Redesigning a minibinder against an Arabidopsis TIR domain

The surface this binder covered was a mostly helical face of the TIR domain from an Arabidopsis thaliana TIR domain-containing protein. It had a hydrophobic patch of leucine, isoleucine and aromatic side chains, bordered by basic and acidic ones. Nothing was tested at the bench: all structures and effects on binding were computed predictions.

Target sequence: LSDQVFINFRGDELREIFVNHLELQLRNAGINVFIDTKEQKGRRLQYLFTRIKKSKIALAIFSKRYCESKWCLDELVTMNEQMKEKKLVVIPIFYNVRSDDVKRAANPDGEGNLDGEFSLPFKQLKQNHAGEPERVEGWERALRSVTKRIGFSRSNSKYKHDTDFVLDIVKEVKKQL

Starting binder, 66 residues: QPLDDSELWRAFQEFIRSVFRRRRAAEAALASLSEESYDESMEALERLEDRAFQRFLRRDVAPDDQ

The two are predicted to dock like this:
């Protein structure tokens, strides 16, 4: 069975409280899912290579811990390139971060209030990688492109519970397949 | 021989771009084939891509990271 969806996210807590539930409901809907194992560097590259080749949809879950390591952002750069080639549909999901904070973080002229749950850690990550300007610029471009897509925000008042949110995402994934 | 983290990521991105550029060219060039011949050609291409990726891993990634 070919995998149809890959999930880009960070954090063991997010995996337990949200991503496992999302994976279950996608699988219950007959949708195969890739989820990152976070193993050795070569295996992570192999998983990314396989996921990009076999997936039709990628879910990018932006959260407070997304920027803790550069690997999620590196994956997002690859996802963005395939989205621009129209080989991958990328759906942004904002889980306990504001979409406008993620958008501001991605703006190279974003000198506004960069003390948000996402934008502050991203600023710190960029500072830690100032010696790699092309890589950092790639992260910024990927964030700008992906956050322009129509997506899902957990903070939308129509979602009383994570279940409502998960099922709405699954509905959109089914539609895009 | 193994690349450092920054060099490895750049090399991986270039590898991925090359793979998908070749896929696009193959899809276009083979569009007029029968469905069976098209599928056979694309499966062969996938095997070549997978072997090329294994070579990339052995060449550019430290053995401890494989």
């Amino acid at each position: 069975l070919s995998d149809q969806v890959f999930i880009n996210f960070r954090g063991d807590e997010l995996r337990e409280i949200f991503v496992n539930h999302l994976e279950l409901q996608l699988r219950n809907a007959g949708i195969n899912v890739f989820i990152d194992t976070k193993e050795q560097k070569g295996r992570r590259l192999q998983y990314l290579f396989t996921r990009i080749k076999k997936s039709k949809i990628a879910l990018a879950i932006f959260s407070k811990r997304y920027c803790e390591s550069k690997w999620c952002l590196d994956e997002l750069v690859t996802m963005n390139e395939q989205m621009k080639e129209k080989k991958l549909v990328v759906i942004p999901i904002f889980y306990n971060v504001r979409s406008d904070d993620v958008k501001r973080a991605a703006n190279p002229d974003g000198e506004g209030n960069l003390d948000g749950e996402f934008s502050l850690p991203f600023k710190q990550l960029k500072q830690n990688h100032a010696g790699e300007p092309e890589r950092v610029e790639g992260w910024e471009r990927a964030l700008r492109s992906v956050t322009k897509r129509i997506g899902f925000s957990r903070s939308n008042s129509k979602y009383k519970h994570d279940t409502d949110f998960v099922l709405d995402i699954v509905k959109e994934v089914k539609k895009q397949l | 021989q193994p690349l450092d983290d920054s060099e490895l990521w750049r090399a991986f991105q270039e590898f991925i771009r090359s793979v998908f550029r070749r896929r696009r060219a193959a899809e276009a060039a083979l569009a007029s084939l029968s469905e069976e011949s098209y599928d056979e050609s694309m499966e062969a291409l996938e095997r070549l891509e997978d072997r090329a990726f294994q070579r990339f891993l052995r060449r550019d990634v430290a053995p401890d990271d494989q």

The binder's first helix laid Leu8, Trp9, Phe12, Phe15, Ile16, Val19 and Phe20 along target Leu45, Leu48, Phe49 and Ile52. Its second helix added Phe53 and brought acidic side chains to target Lys53.

In round one, E46D in the second helix slightly favored predicted binding. Glu46 had only grazed target Lys53 and Lys54, whereas Asp46 made a salt bridge and a backbone hydrogen bond with Lys53. The shorter side chain probably placed the same charge better, and this became the running best.

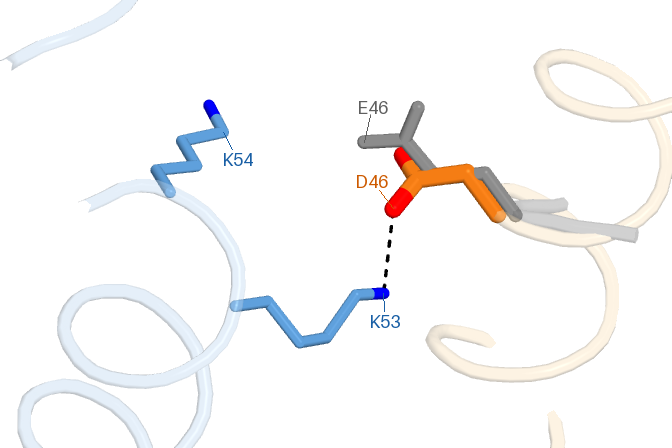
E46D beside target Lys53 and Lys54, with the old side chain gray, the new one orange and target residues blue. These views use one predicted model apiece and draw its polar contacts as dashes; a bond that most other predictions lack is treated as absent in the text.

The F20M/L57V variant of round two looked, in the model, like neither a better nor a worse binder than the running best, and was set aside. Met20 lay against target Ile52, Lys53 and Gln82 just as the phenylalanine had, suggesting that a flexible hydrophobe could stand in for the ring. Val57 lost the leucine's contact with target Gly42.

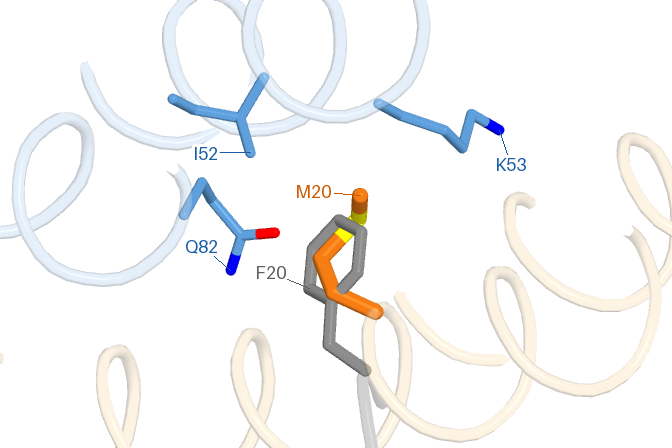
F20M with target Ile52, Lys53 and Gln82.

With D5E/Q13R introduced in round three, binding was predicted to improve, and both first-helix replacements were kept. Asp5 had paired with target Lys70 and Arg135; the longer Glu5 reached Lys41 as well. Gln13 had hydrogen-bonded to target Thr78, while Arg13 lay along Val77, Thr78 and Glu81 and formed a salt bridge with that glutamate. Both plausibly suited the local charge, but their contributions could not be separated.

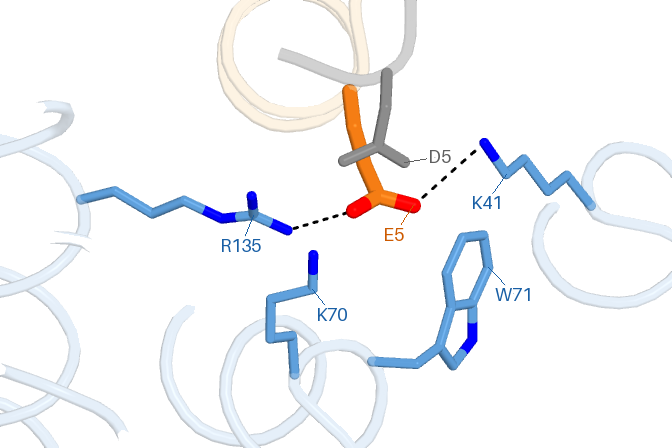
D5E with target Lys41, Lys70, Trp71 and Arg135.

In a word, the prediction for F53I in round four was neutral. Binder Phe53 had covered target Leu45, Gln46 and Phe49, and isoleucine gave up Leu45. The ring's extra reach seemed dispensable, though the running best retained it.

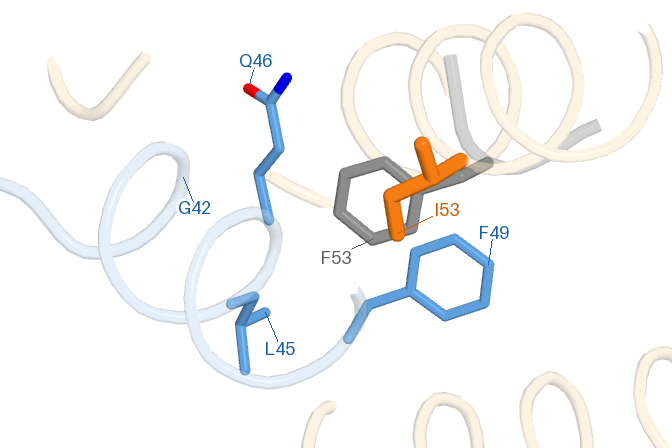
F53I with target Gly42, Leu45, Gln46 and Phe49.

Round five's I16V/F20M/E35G/R47A had a neutral influence on computed binding and was not kept. Valine shifted position 16 from target Phe49 to Gln82, and Met20 preserved the phenylalanine's packing while adding target Gln82. Binder positions 35 and 47, in the second helix, made no lasting contact before or after.

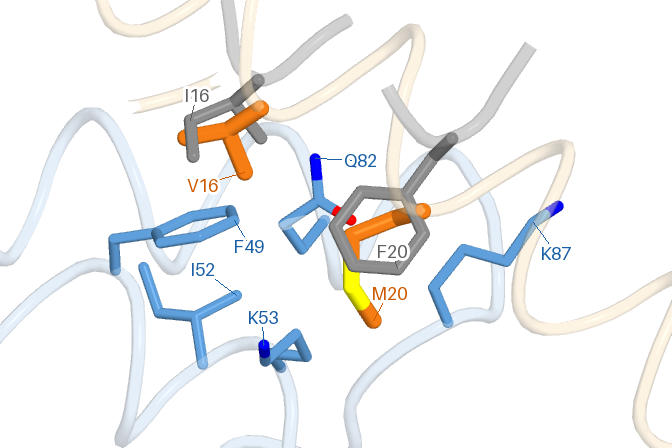
F20M and I16V with target Phe49, Ile52, Lys53, Gln82 and Lys87.

In round six, E7A/I16V/L57V/D60N was modelled as a slightly better binder and became the running best. Val16 only brushed target Phe49, where isoleucine had packed, and Val57 kept the leucine's contact with target Gly42. Binder positions 7 and 60 stayed out of contact. These contacts did not explain the gain.

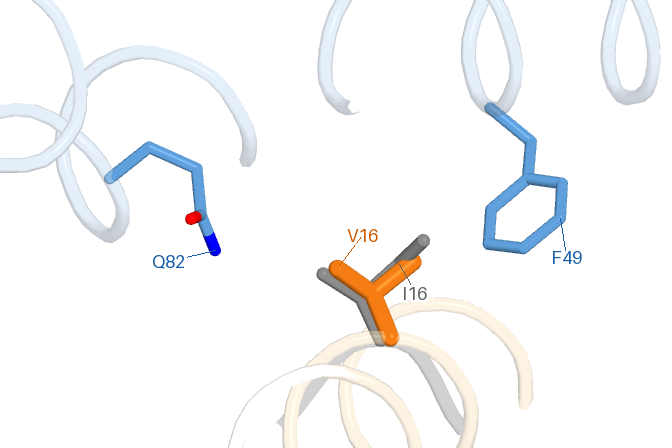
I16V with target Phe49 and Gln82.

When F20M/A25R/Q54E went in for round seven, predicted binding improved, and the set was carried forward. Met20 held on to target Ile52, Lys53 and Lys87, released Gln82 and gained a backbone hydrogen bond to Lys87. Position 25 remained out of contact, and position 54 lost a glancing touch on target Gln46. Elsewhere, binder Val16 met target Ile52, and binder Asp46 paired with target Lys54. F20M had appeared in neutral combinations earlier, so I would not credit it alone.

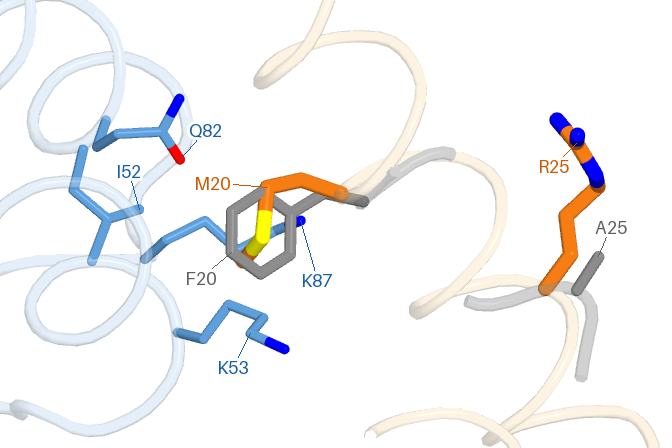
F20M and A25R with target Ile52, Lys53, Gln82 and Lys87.

I would sum up the prediction for round eight, R24A/A29E/E49L, as far worse. Binder Glu49 had rested on target Phe49 and paired with Lys53; leucine merely packed against the lysine. Position 24 was marginal to the interface before and after, and position 29 made no steady contact. The lost salt bridge may have contributed, but it was not isolated, and binder Glu5, Arg13 and Val16 also shed contacts. The set was dropped.

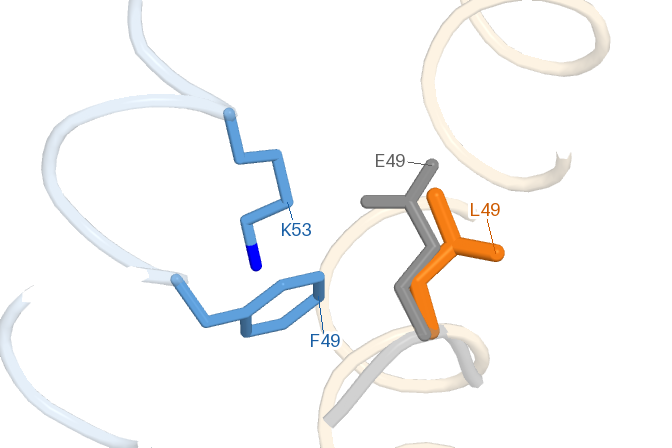
E49L with target Phe49 and Lys53.

In round nine, R13K/F53N disfavored modelled binding and was discarded. Despite its positive charge, Lys13 lost the arginine's contacts with target Thr78 and Glu81, keeping only Val77. Asn53 let go of target Leu45, as isoleucine had done harmlessly. That made the lysine suspect, although a polar amide against target Phe49 could also have cost something.

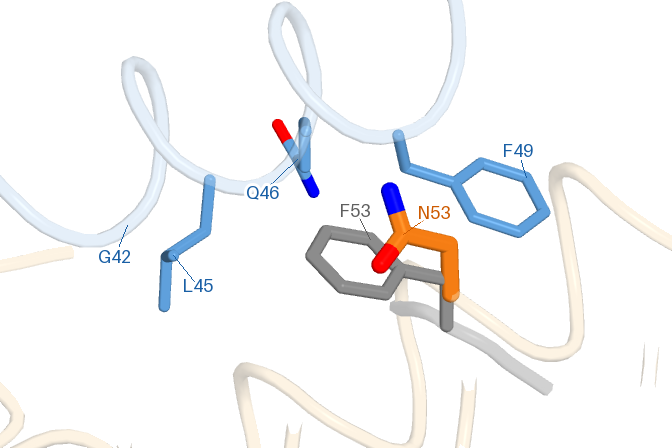
F53N with target Gly42, Leu45, Gln46 and Phe49.

The E14R/S34G variant of round ten was predicted to bind about as well as the running best, which stood. Neither position 14 in the first helix nor position 34 in the loop engaged the target, before or after.

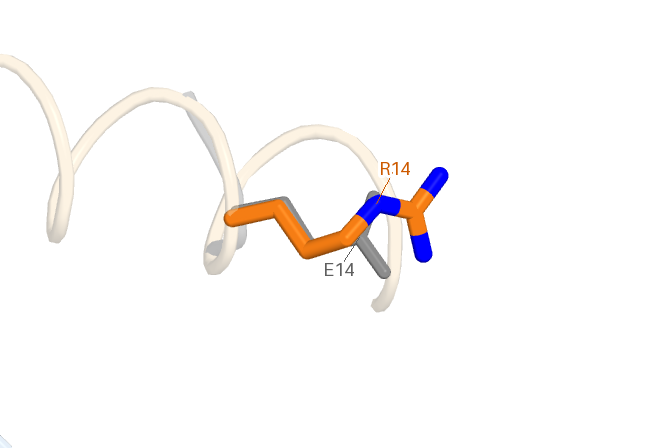
E14R, with no target residue near enough to draw.

On introducing S6Y/D46W in round eleven, computed binding weakened sharply, and the pair was rejected. Ser6 had scarcely touched the target, while Tyr6 pressed against target Glu132 and hydrogen-bonded to the backbone of Glu134. Trp46 forfeited the aspartate's salt bridges to target Lys53 and Lys54, and binder Trp9 came off target Leu45. Lost charge pairing, added bulk or both could have been responsible.

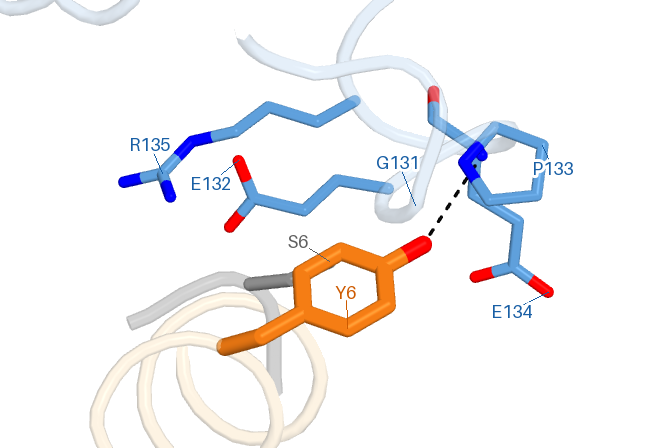
S6Y with target Gly131, Glu132, Pro133, Glu134 and Arg135.

For A44R/E49L/F53A/D64E in round twelve, the computed verdict was neutral, and nothing was kept. Leu49 lost the salt bridge to target Lys53 but packed against both it and Phe49, while Ala53 retained only target Phe49. Binder position 44 stayed out of contact, and position 64 still just skimmed target Gln40. E49L was therefore tolerable in this company, which argued against blaming it alone for round eight.

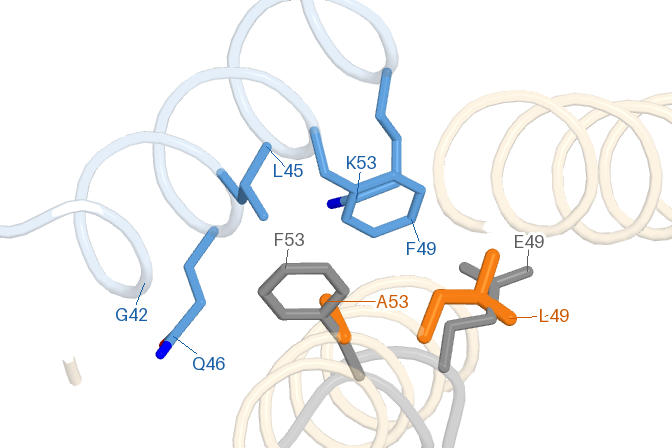
F53A and E49L with target Gly42, Leu45, Gln46, Phe49 and Lys53.

Round thirteen's S34G/E40A/F53A/E54Q neither favored nor disfavored predicted binding, leaving the running best unchanged. Ala53 again gave up target Leu45 and Gln46, Gln54 regained a faint touch on target Gln46, and positions 34 and 40 made no steady contact. Once more, a large side chain at binder position 53 appeared optional.

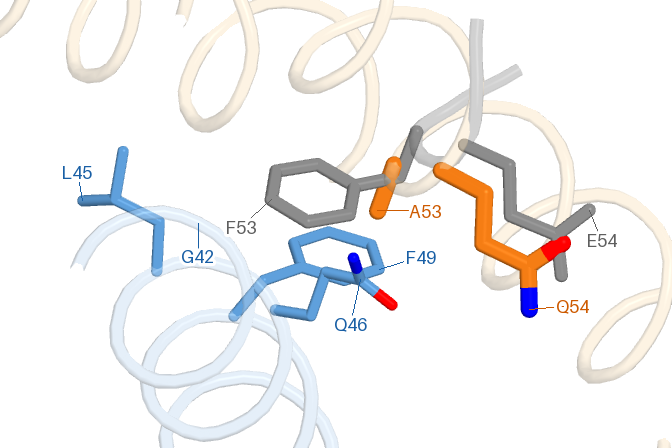
F53A and E54Q with target Gly42, Leu45, Gln46 and Phe49.

In round fourteen, L8K/W9Q/E49D looked like a far worse binder in the prediction and was dropped. The model could not place it reliably, so its contacts could not be read. Leu8 had sat on target Leu45, and Trp9 had spanned target Leu45, Leu48, Trp71, Asp74 and Glu75, hydrogen-bonding to Asp74. Polar replacements probably dismantled this hydrophobic anchor, though shortening binder Glu49, a partner of target Lys53, may have added to the damage.

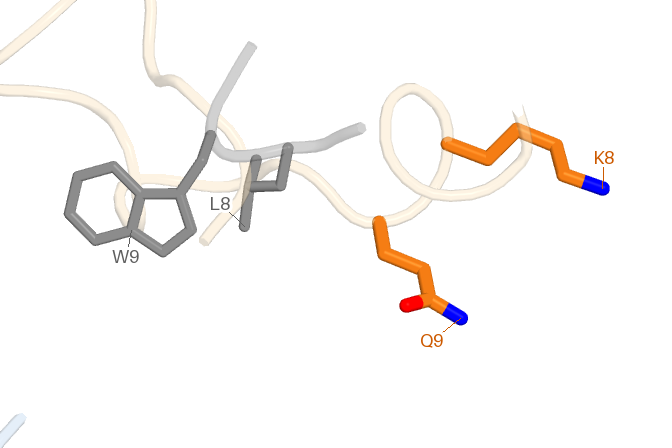
W9Q and L8K, with the old binder overlaid on the new pose and no target residue near enough to draw.

With Y38F introduced in round fifteen, binding was expected to stay about the same, and the tyrosine remained. Neither ring at this second-helix position made steady contact, so the hydroxyl presumably offered the interface nothing.

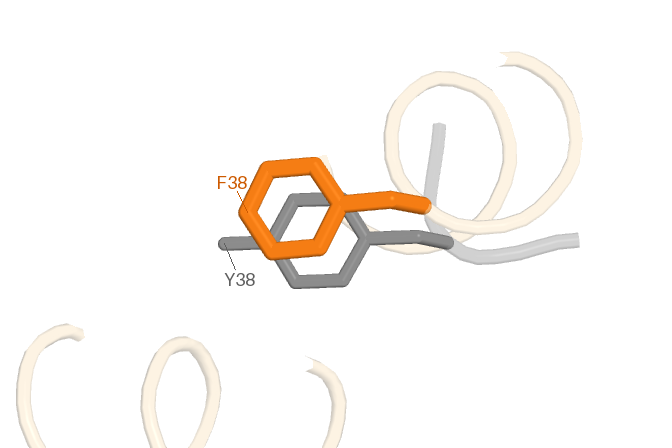
Y38F, with no target residue close enough to show.

The one-word prediction for E5D/R13Q in round sixteen was worse, so Glu5 and Arg13 stayed. Asp5 preserved the salt bridges to target Lys41, Lys70 and Arg135, but Gln13 hardly reached target Val77, Thr78 and Glu81. This reversal of round three pointed toward the arginine's packing and charge, although the two positions had again changed together.

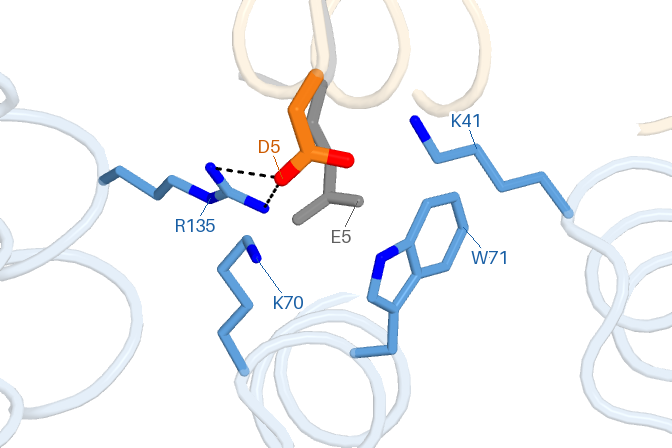
E5D with target Lys41, Lys70, Trp71 and Arg135.

In round seventeen, E5Y/R17L probably disfavored modelled binding and was not adopted. Tyr5 packed among target Lys70, Trp71 and Arg135 and hydrogen-bonded to Asp74 and the Trp71 backbone, but the glutamate's salt bridges were gone. Leu17 exchanged the arginine's bridge to target Glu81 for packing against Glu85. The new contacts apparently did not repay the lost charge pairs.

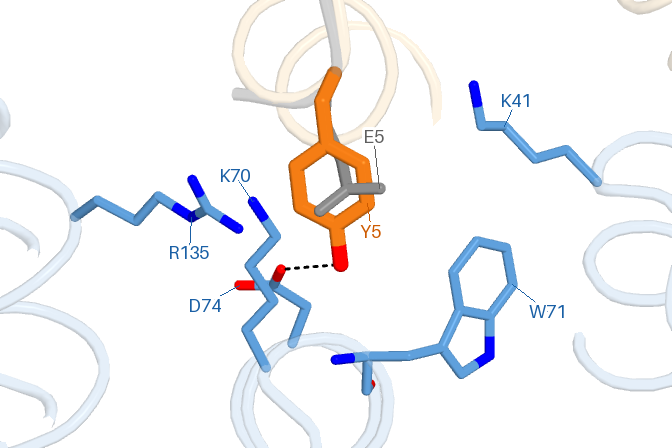
E5Y with target Lys41, Lys70, Trp71, Asp74 and Arg135.

The M20D variant of round eighteen was computed to be a worse binder than the running best and was discarded. Asp20 gained a hydrogen bond to target Gln82 and a salt bridge to Lys87, yet abandoned the methionine's packing on Ile52 and Lys53. Since phenylalanine had also served here, the site seemed to value nonpolar cover over an added charge pair.

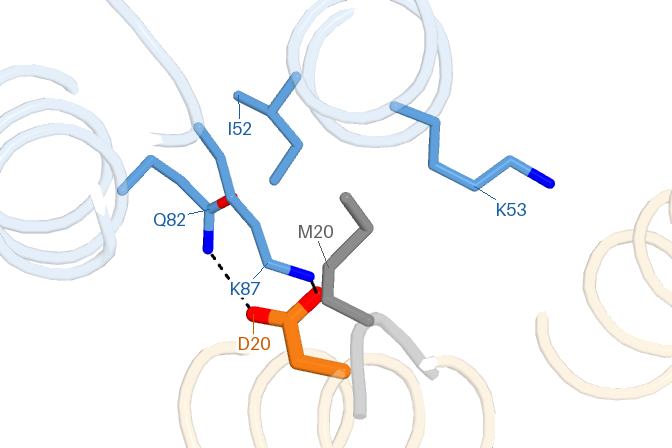
M20D with target Ile52, Lys53, Gln82 and Lys87.

The overall best was the design from round seven, carrying D5E/E7A/Q13R/I16V/F20M/A25R/E46D/Q54E/L57V/D60N. It was predicted to be a far better binder than the start, with a confidently modelled interface.

Final sequence: QPLDESALWRAFREFVRSVMRRRRRAEAALASLSEESYDESMEALDRLEDRAFERFVRRNVAPDDQ

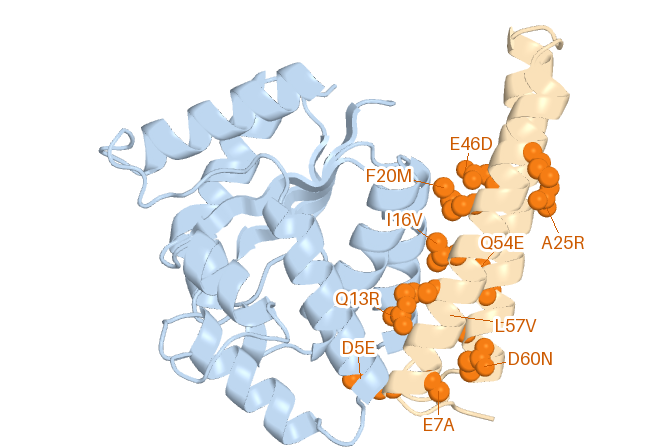
The final complex, with the target pale blue, the binder pale orange and side chains that differ from the start as orange spheres.

The predictions favored a binder whose first helix presented a hydrophobic stripe: Leu8, Trp9 and Phe12 around target Leu45 and Leu48, Phe15 and Val19 on target Phe49, and Val16 with a large nonpolar residue at position 20 over target Ile52. Around that stripe they favored complementary charge, with glutamate at 5 facing target Lys41, Lys70 and Arg135, arginines at 13 and 17 facing target Glu81, and aspartate at 46, alongside Glu49 and Asp50, facing target Lys53. Binder position 53 tolerated smaller hydrophobes, and changes confined to noncontacting positions mattered little. The predictions disfavored aspartate at 20 and, on the evidence of combined replacements only, polar residues at 8 and 9, lysine or glutamine at 13, bulky aromatics at 6 and 46, the R24A/A29E/E49L set, and probably the loss of charge at 5 and 17.